Biochemist: The site on this high-potential iron-sulfur protein mixes greasy side chains with polar and charged ones. How can a nanobody cover the former without stranding the latter?

The target is: MVSRRNFVKLAAVSASVPLLGQVSLSASAAEKVPADDPAALSLKYVEVASDATRTDKGGVAGADQICGNCRFYADSDTPDWGGCVLFQNRLVAKGGWCVGWVPAT

The starting nanobody is: QVQLVESGGGLVQAGGSLRLSCAASGSTDFDFFKGWYRQAPGKQRELVAAINSYGGTTYADSVKGRFTISRDNAKNTVYLQMNSLKPGDTAVYYCNLLKLEGGELYDYWGQGTQVTVSS

Folding the sequences together gives this model.
Amino acid sequence: MVSRRNFVKLAAVSASVPLLGQVSLSASAAEKVPADDPAALSLKYVEVASDATRTDKGGVAGADQICGNCRFYADSDTPDWGGCVLFQNRLVAKGGWCVGWVPAT
Amino acid sequence: QVQLVESGGGLVQAGGSLRLSCAASGSTDFDFFKGWYRQAPGKQRELVAAINSYGGTTYADSVKGRFTISRDNAKNTVYLQMNSLKPGDTAVYYCNLLKLEGGELYDYWGQGTQVTVSS
Repeated sequence: MVSRRNFVKLAAVSASVPLLGQVSLSASAAEKVPADDPAALSLKYVEVASDATRTDKGGVAGADQICGNCRFYADSDTPDWGGCVLFQNRLVAKGGWCVGWVPAT
Repeated sequence: QVQLVESGGGLVQAGGSLRLSCAASGSTDFDFFKGWYRQAPGKQRELVAAINSYGGTTYADSVKGRFTISRDNAKNTVYLQMNSLKPGDTAVYYCNLLKLEGGELYDYWGQGTQVTVSS
């Protein structure tokens, strides 16, 4: 254990830094869902949920539905983007939406 | 109305293989998700594998390389080939289908089939 005096943390870089350390756990940067993806087009995926008409379902008001609270969403190392099962774990915007939305619980 | 019937579960020794089947009956007029979930005692149900209407597949990290999801559209059936089974794969396995019909999303589940892997 290196003491604080040894500081490497100054480089702060140590705490925040190793984005690579986090990424190495997942092994790769997942790609974002392309705009022309057939599943994304079929499910009417949008990166901003308010761009869609969202009706209530699963006890959740349409206006509250976003990828970030969807059953299929998992947080990623990319802020505000996460993997979605419906798109082979490619990244969707956390604030996005599609017609495949279902509540997490 | 859709009904899902799972089969193929059972008791198997570690290192063995099983193939689960899920036959769907009724109208399948635009489904975009078929999948297998599992639930072990005292744990939350978790996704194991999924296939979408375009053939794209998704696997849990714990089963990648050992399990393969596939489908036979003519038989309206989805399969889970499970190889190199481990005691930690012991669970009830559930088939799930999401169907979009008339603008409404319907979420169908089978009753589950037990898979038990002995050491």

Structural biologist: Initially, binder F32, F33 and Y54 cover nonpolar patches, while D107 pairs with target R71. All structures and binding changes here are computed predictions, not observations. Numbering runs sequentially along each chain; edited residues are the binder's, and their partners the target's.

Biochemist: Does F33Q, in CDR1, give better affinity?

Structural biologist: Yes, predicted affinity improves, making this the running best. The ring lay against target F72 and L86; glutamine only grazes V85, L86 and Q88. The binder shifts, losing hydrogen bonds from N52 and T58 but settling F32, L100 and L105 onto A39, L43 and G100 respectively. That repositioning may explain the gain.

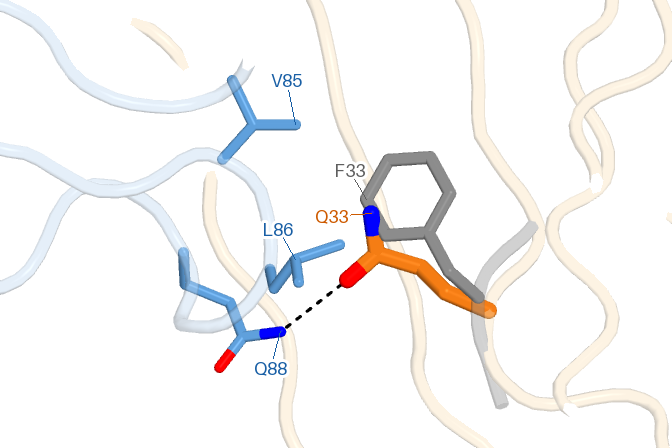
F33Q near target V85, L86 and Q88, with old side chains gray, new ones orange and target residues blue. Only one of the repeated predictions is pictured each time, with dashes for its possible hydrogen bonds; the discussion ignores those that don't recur across predictions.

Biochemist: How do F32R, Y54I and L105V, one per CDR, alter recognition?

Structural biologist: Predicted recognition worsens sharply, with no reliable pose. F32 covered target A39 and L43, Y54 covered P38 and A39, and L105 covered L86 and G100. Charge or smaller side chains may suit these nonpolar patches poorly.

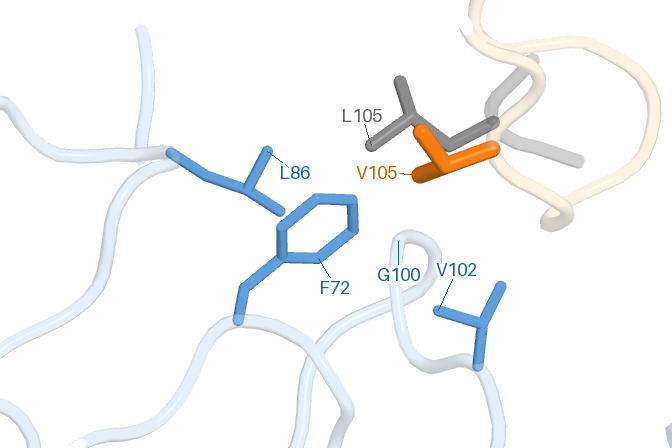
L105V overlaid on the earlier pose, with target F72, L86 and G100.

Biochemist: Should F32I and Y54W go into affinity maturation?

Structural biologist: No; they are predicted to undermine binding. Both stay hydrophobic, but their shapes change against the target's A39 and L43 region, and the placement becomes uncertain. Neither can be blamed alone.

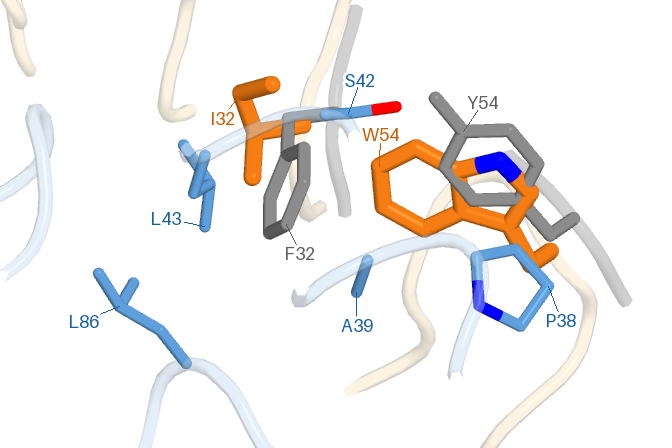
F32I and Y54W with target P38, A39 and L43.

Biochemist: Do L100A and G103Q, in CDR3, improve affinity?

Structural biologist: No, computed affinity is much poorer, without a dependable pose. Alanine probably cannot reach target L43 as leucine did, and replacing the glycine beside V99 may restrict the loop.

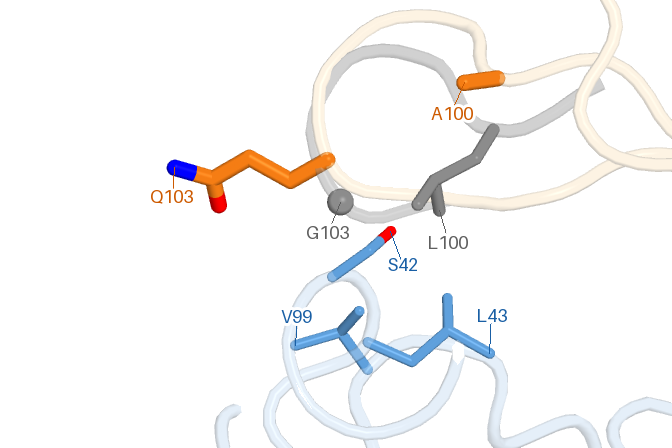
L100A and G103Q overlaid on the earlier pose, with target L43 and V99.

Biochemist: What do N52S in CDR2, with L98I and L100F in CDR3, do to recognition?

Structural biologist: It worsens in the model. Serine gains a hydrogen bond to target Q88, and isoleucine improves on leucine's glancing contact, meeting F72 and L86. But phenylalanine mostly loses L43, which may outweigh both.

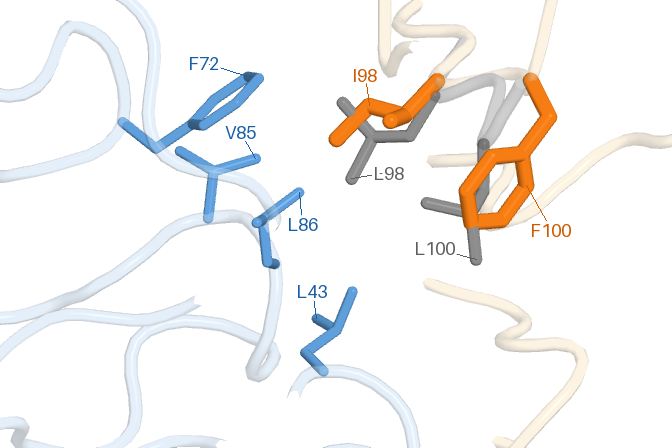
L98I and L100F with target L43, F72 and L86.

Biochemist: Are T58E in CDR2 and L105N worth taking forward?

Structural biologist: No; predicted binding falls steeply, and no pose is trustworthy. Threonine rested against target Q88 and leucine against L86 and G100. Polar asparagine is plausibly a poor cover there, though the added charge could contribute.

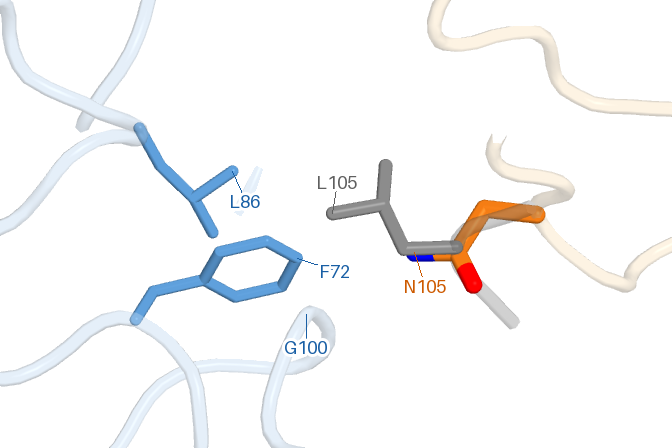
L105N overlaid on the earlier pose, with target L86 and G100.

Biochemist: Does affinity rise with G56H, in CDR2, and L98W?

Structural biologist: No, it is predicted to drop greatly. The original residues only brushed target Q88 and L86, respectively. Bulky rings might crowd the interface, but the resulting pose is too uncertain to tell.

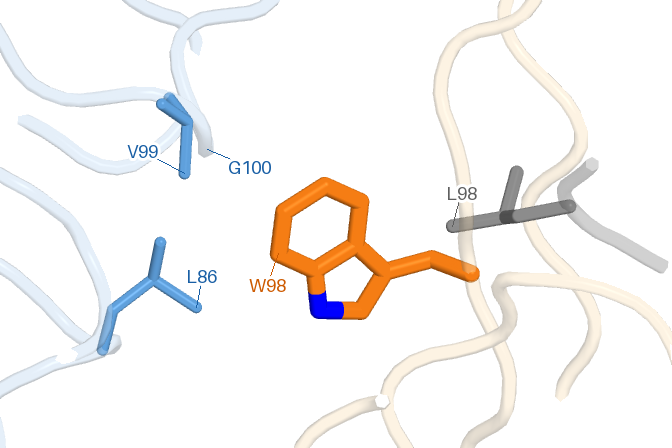
L98W with target L86, V99 and G100.

Biochemist: How does N52Q alone affect recognition?

Structural biologist: Modelled recognition worsens, and the binder finds no convincing position. Asparagine skimmed target A39 and Q88. Glutamine keeps the amide but adds length, suggesting limited room.

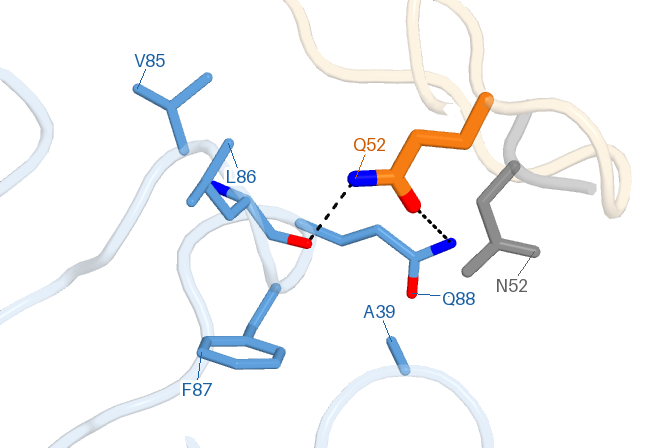
N52Q with target A39, L86 and Q88.

Biochemist: Should N52L, Y54D and CDR3's E104R go into maturation?

Structural biologist: No; they are expected to undermine binding badly, and the pose is unresolved. Leucine removes an amide, aspartate replaces the ring on target P38 and A39, and arginine puts positive charge where E104 had a salt bridge with K57. Any could hurt.

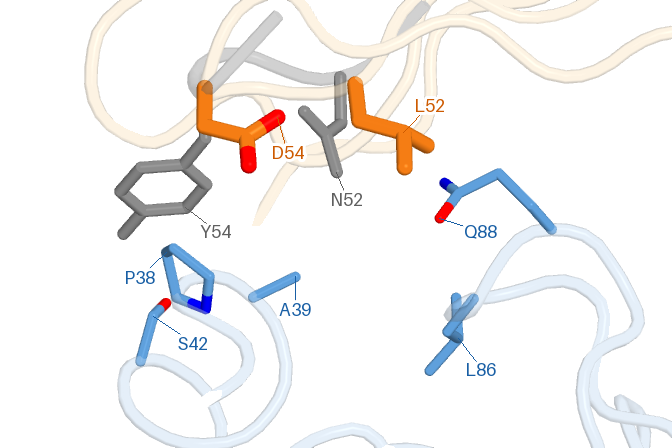
N52L and Y54D overlaid on the earlier pose, with target P38, A39 and Q88.

Biochemist: Does Y54H give better affinity than the running best?

Structural biologist: No, poorer predicted affinity. Histidine keeps target P38 but loses both A39 and tyrosine's hydrogen bond to S42. A smaller, more polar ring probably covers this helix less well.

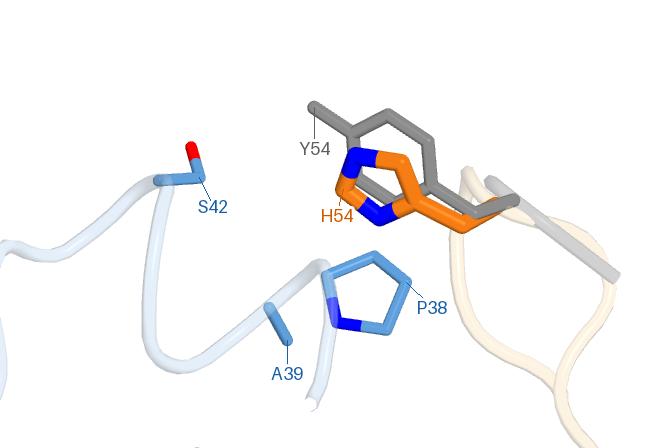
Y54H with target P38, A39 and S42.

Biochemist: How do Y54F and CDR3's D107E change recognition?

Structural biologist: It improves greatly in the prediction, and both join the running best. Phenylalanine retains target P38 and A39, so the S42 hydrogen bond looks dispensable. Longer glutamate forms a salt bridge with R71, which aspartate now scarcely reached. Their shares cannot be separated.

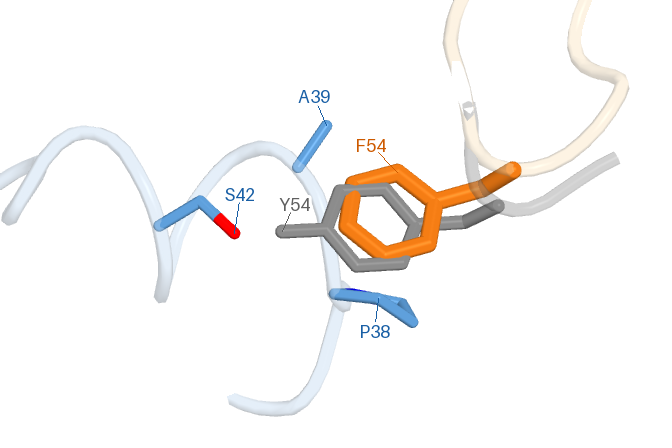
Y54F with target P38, A39 and S42.

Biochemist: Should Q33L, G56R and T58N go forward?

Structural biologist: Yes; they boost predicted binding and are kept. Leucine turns a graze into hydrophobic packing on target V85 and L86. Arginine extends along Q88 and R90, despite R90's like charge, and N58 maintains contact with Q88. Binder N52 also gains a hydrogen bond to Q88, while framework L47 loses V85. Broader coverage probably helps.

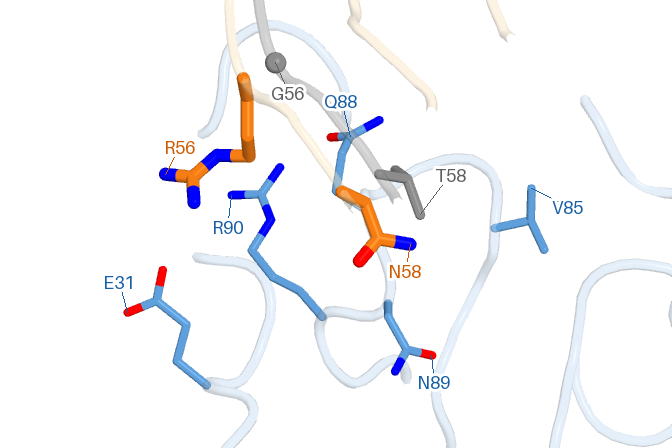
G56R and T58N with target E31, Q88 and R90.

Biochemist: Do L98I and L100Q strengthen binding?

Structural biologist: No, computed affinity is far poorer. Isoleucine sits more firmly on target L86, but glutamine largely gives up leucine's hold on S42 and L43. That loss is the likelier cause, apparently outweighing new contacts at Q88.

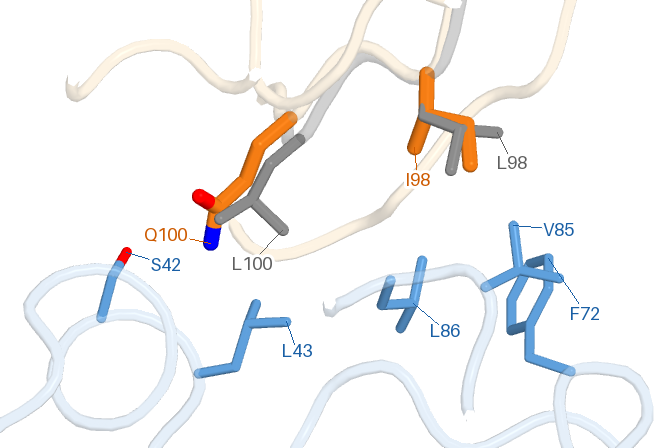
L98I and L100Q with target S42, L43 and L86.

Biochemist: What happens to recognition with F30S, in CDR1, and F54W?

Structural biologist: Predicted recognition improves, so both enter the running best. Position 30 makes no lasting contact either way. Tryptophan covers target P38 and A39 as phenylalanine did, and binder L105 gains L43. The contacts only partly explain this, but tryptophan's acceptance casts suspicion on F32I in their earlier pairing.

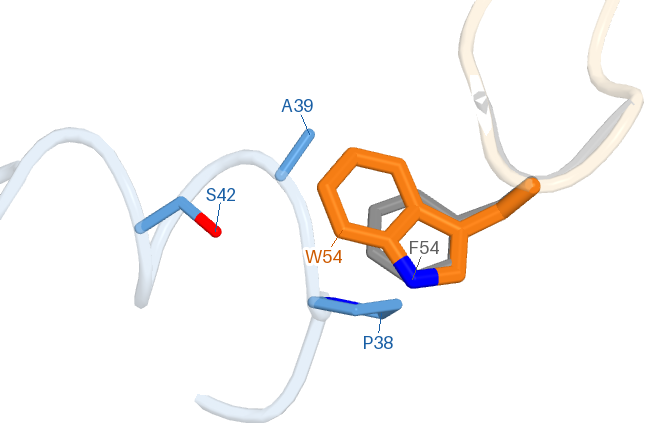
F54W with target P38, A39 and S42.

Biochemist: Does N58H belong in the maturation round?

Structural biologist: It is optional; predicted binding is about equal, so N58 stays. Histidine keeps target Q88 and adds N89, without evident benefit.

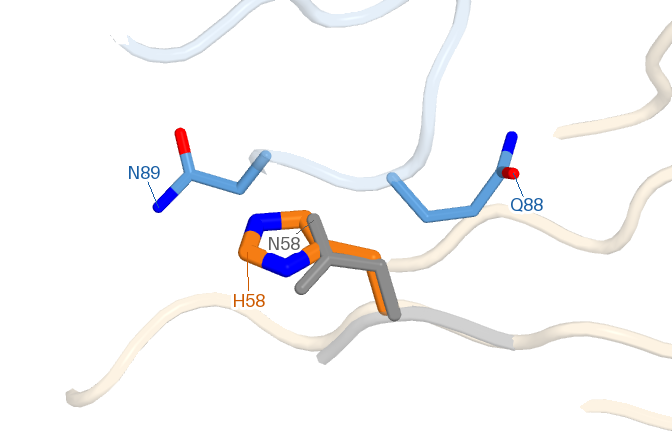
N58H with target Q88 and N89.

Biochemist: Do L33K, W54H and L100I give better affinity?

Structural biologist: No, much poorer in the model. Lysine leaves target V85 and L86 for Q88, and histidine again loses A39, while isoleucine preserves S42 and L43. The binder shifts, breaking the R71 salt bridge. New hydrogen bonds to Q88 apparently cannot compensate.

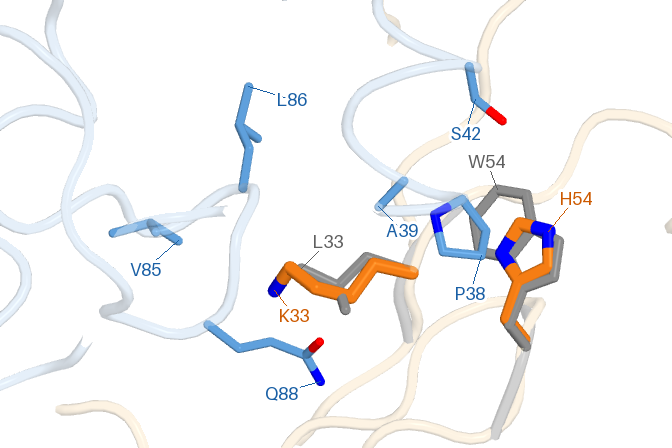
L33K and W54H with target P38, A39, L86 and Q88.

Biochemist: How does N52I alter recognition?

Structural biologist: Predicted recognition deteriorates severely, leaving no credible pose. Isoleucine cannot make asparagine's hydrogen bond to target Q88. Since glutamine also fared poorly, both size and polarity probably matter.

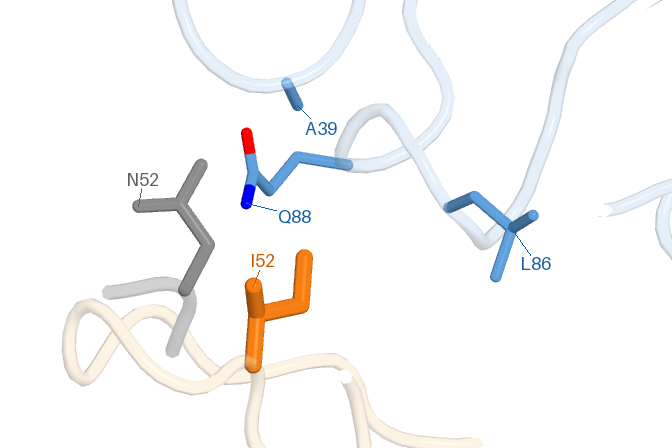
N52I with target A39, L86 and Q88.

Biochemist: Should F32V and E107Q be included?

Structural biologist: No; the model has binding much weaker and the placement uncertain. Valine offers less surface to target A39 and L43, and neutral glutamine cannot form the salt bridge with R71. Either could be responsible.

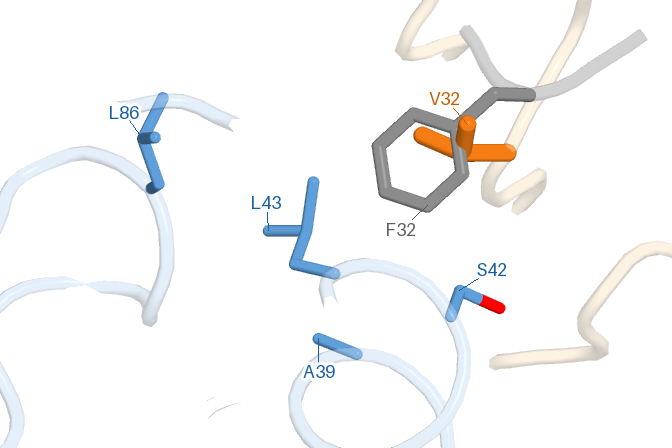
F32V with target A39, L43 and L86.

Biochemist: Do F32Y, N58D and L105S improve on the running best?

Structural biologist: No, predicted affinity is far poorer, although each forms hydrogen bonds: tyrosine to the target's L86 backbone, aspartate to N89, and serine to K57 and the V99 backbone. The pose shifts, N52 loses Q88, and leucine's packing on L43, L86 and G100 disappears. Polar contacts, which must compete with water, seem poor replacements here.

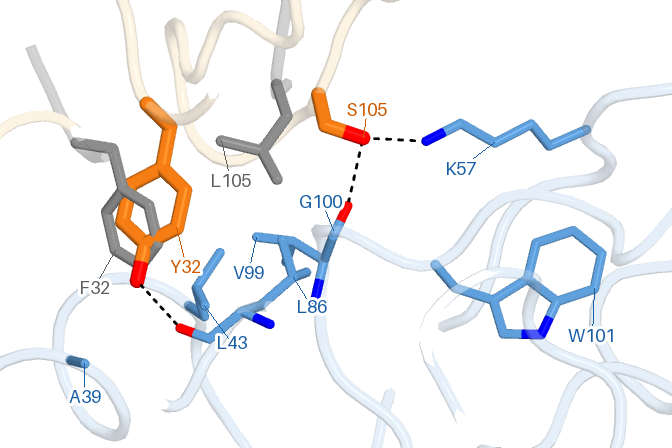
F32Y and L105S with target L43, K57, L86 and V99.

Biochemist: Which design is best overall?

Structural biologist: The one from the F30S and F54W step, with a confidently modelled interface and far better predicted binding than the start. It carries F30S, F33L, Y54W, G56R, T58N and D107E: QVQLVESGGGLVQAGGSLRLSCAASGSTDSDFLKGWYRQAPGKQRELVAAINSWGRTNYADSVKGRFTISRDNAKNTVYLQMNSLKPGDTAVYYCNLLKLEGGELYEYWGQGTQVTVSS

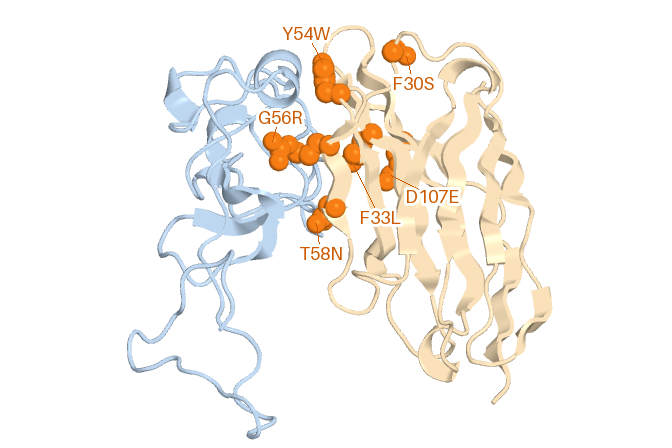
The final complex, with the target pale blue, the binder pale orange and side chains differing from the start as orange spheres.

Biochemist: So what does this target want?

Structural biologist: The predictions favor a hydrophobic centre: binder F32 on target A39 and L43, L33 on V85 and L86, L100 on S42 and L43, and L105 on L43, L86 and G100. Position 54 suits phenylalanine or tryptophan over P38 and A39.

Around that centre, they favor a compact amide at binder 52 and asparagine or histidine at 58, both meeting target Q88. Binder E104, E107 and R56 form salt bridges with target K57, R71 and E31, respectively.

They disfavor histidine at 54 and glutamine or isoleucine at 52, each tried alone. On weaker evidence from combined edits, avoid replacing F32, shrinking L100 or L105, removing those glutamates' charges, or trading hydrophobic cover for extra hydrogen bonds.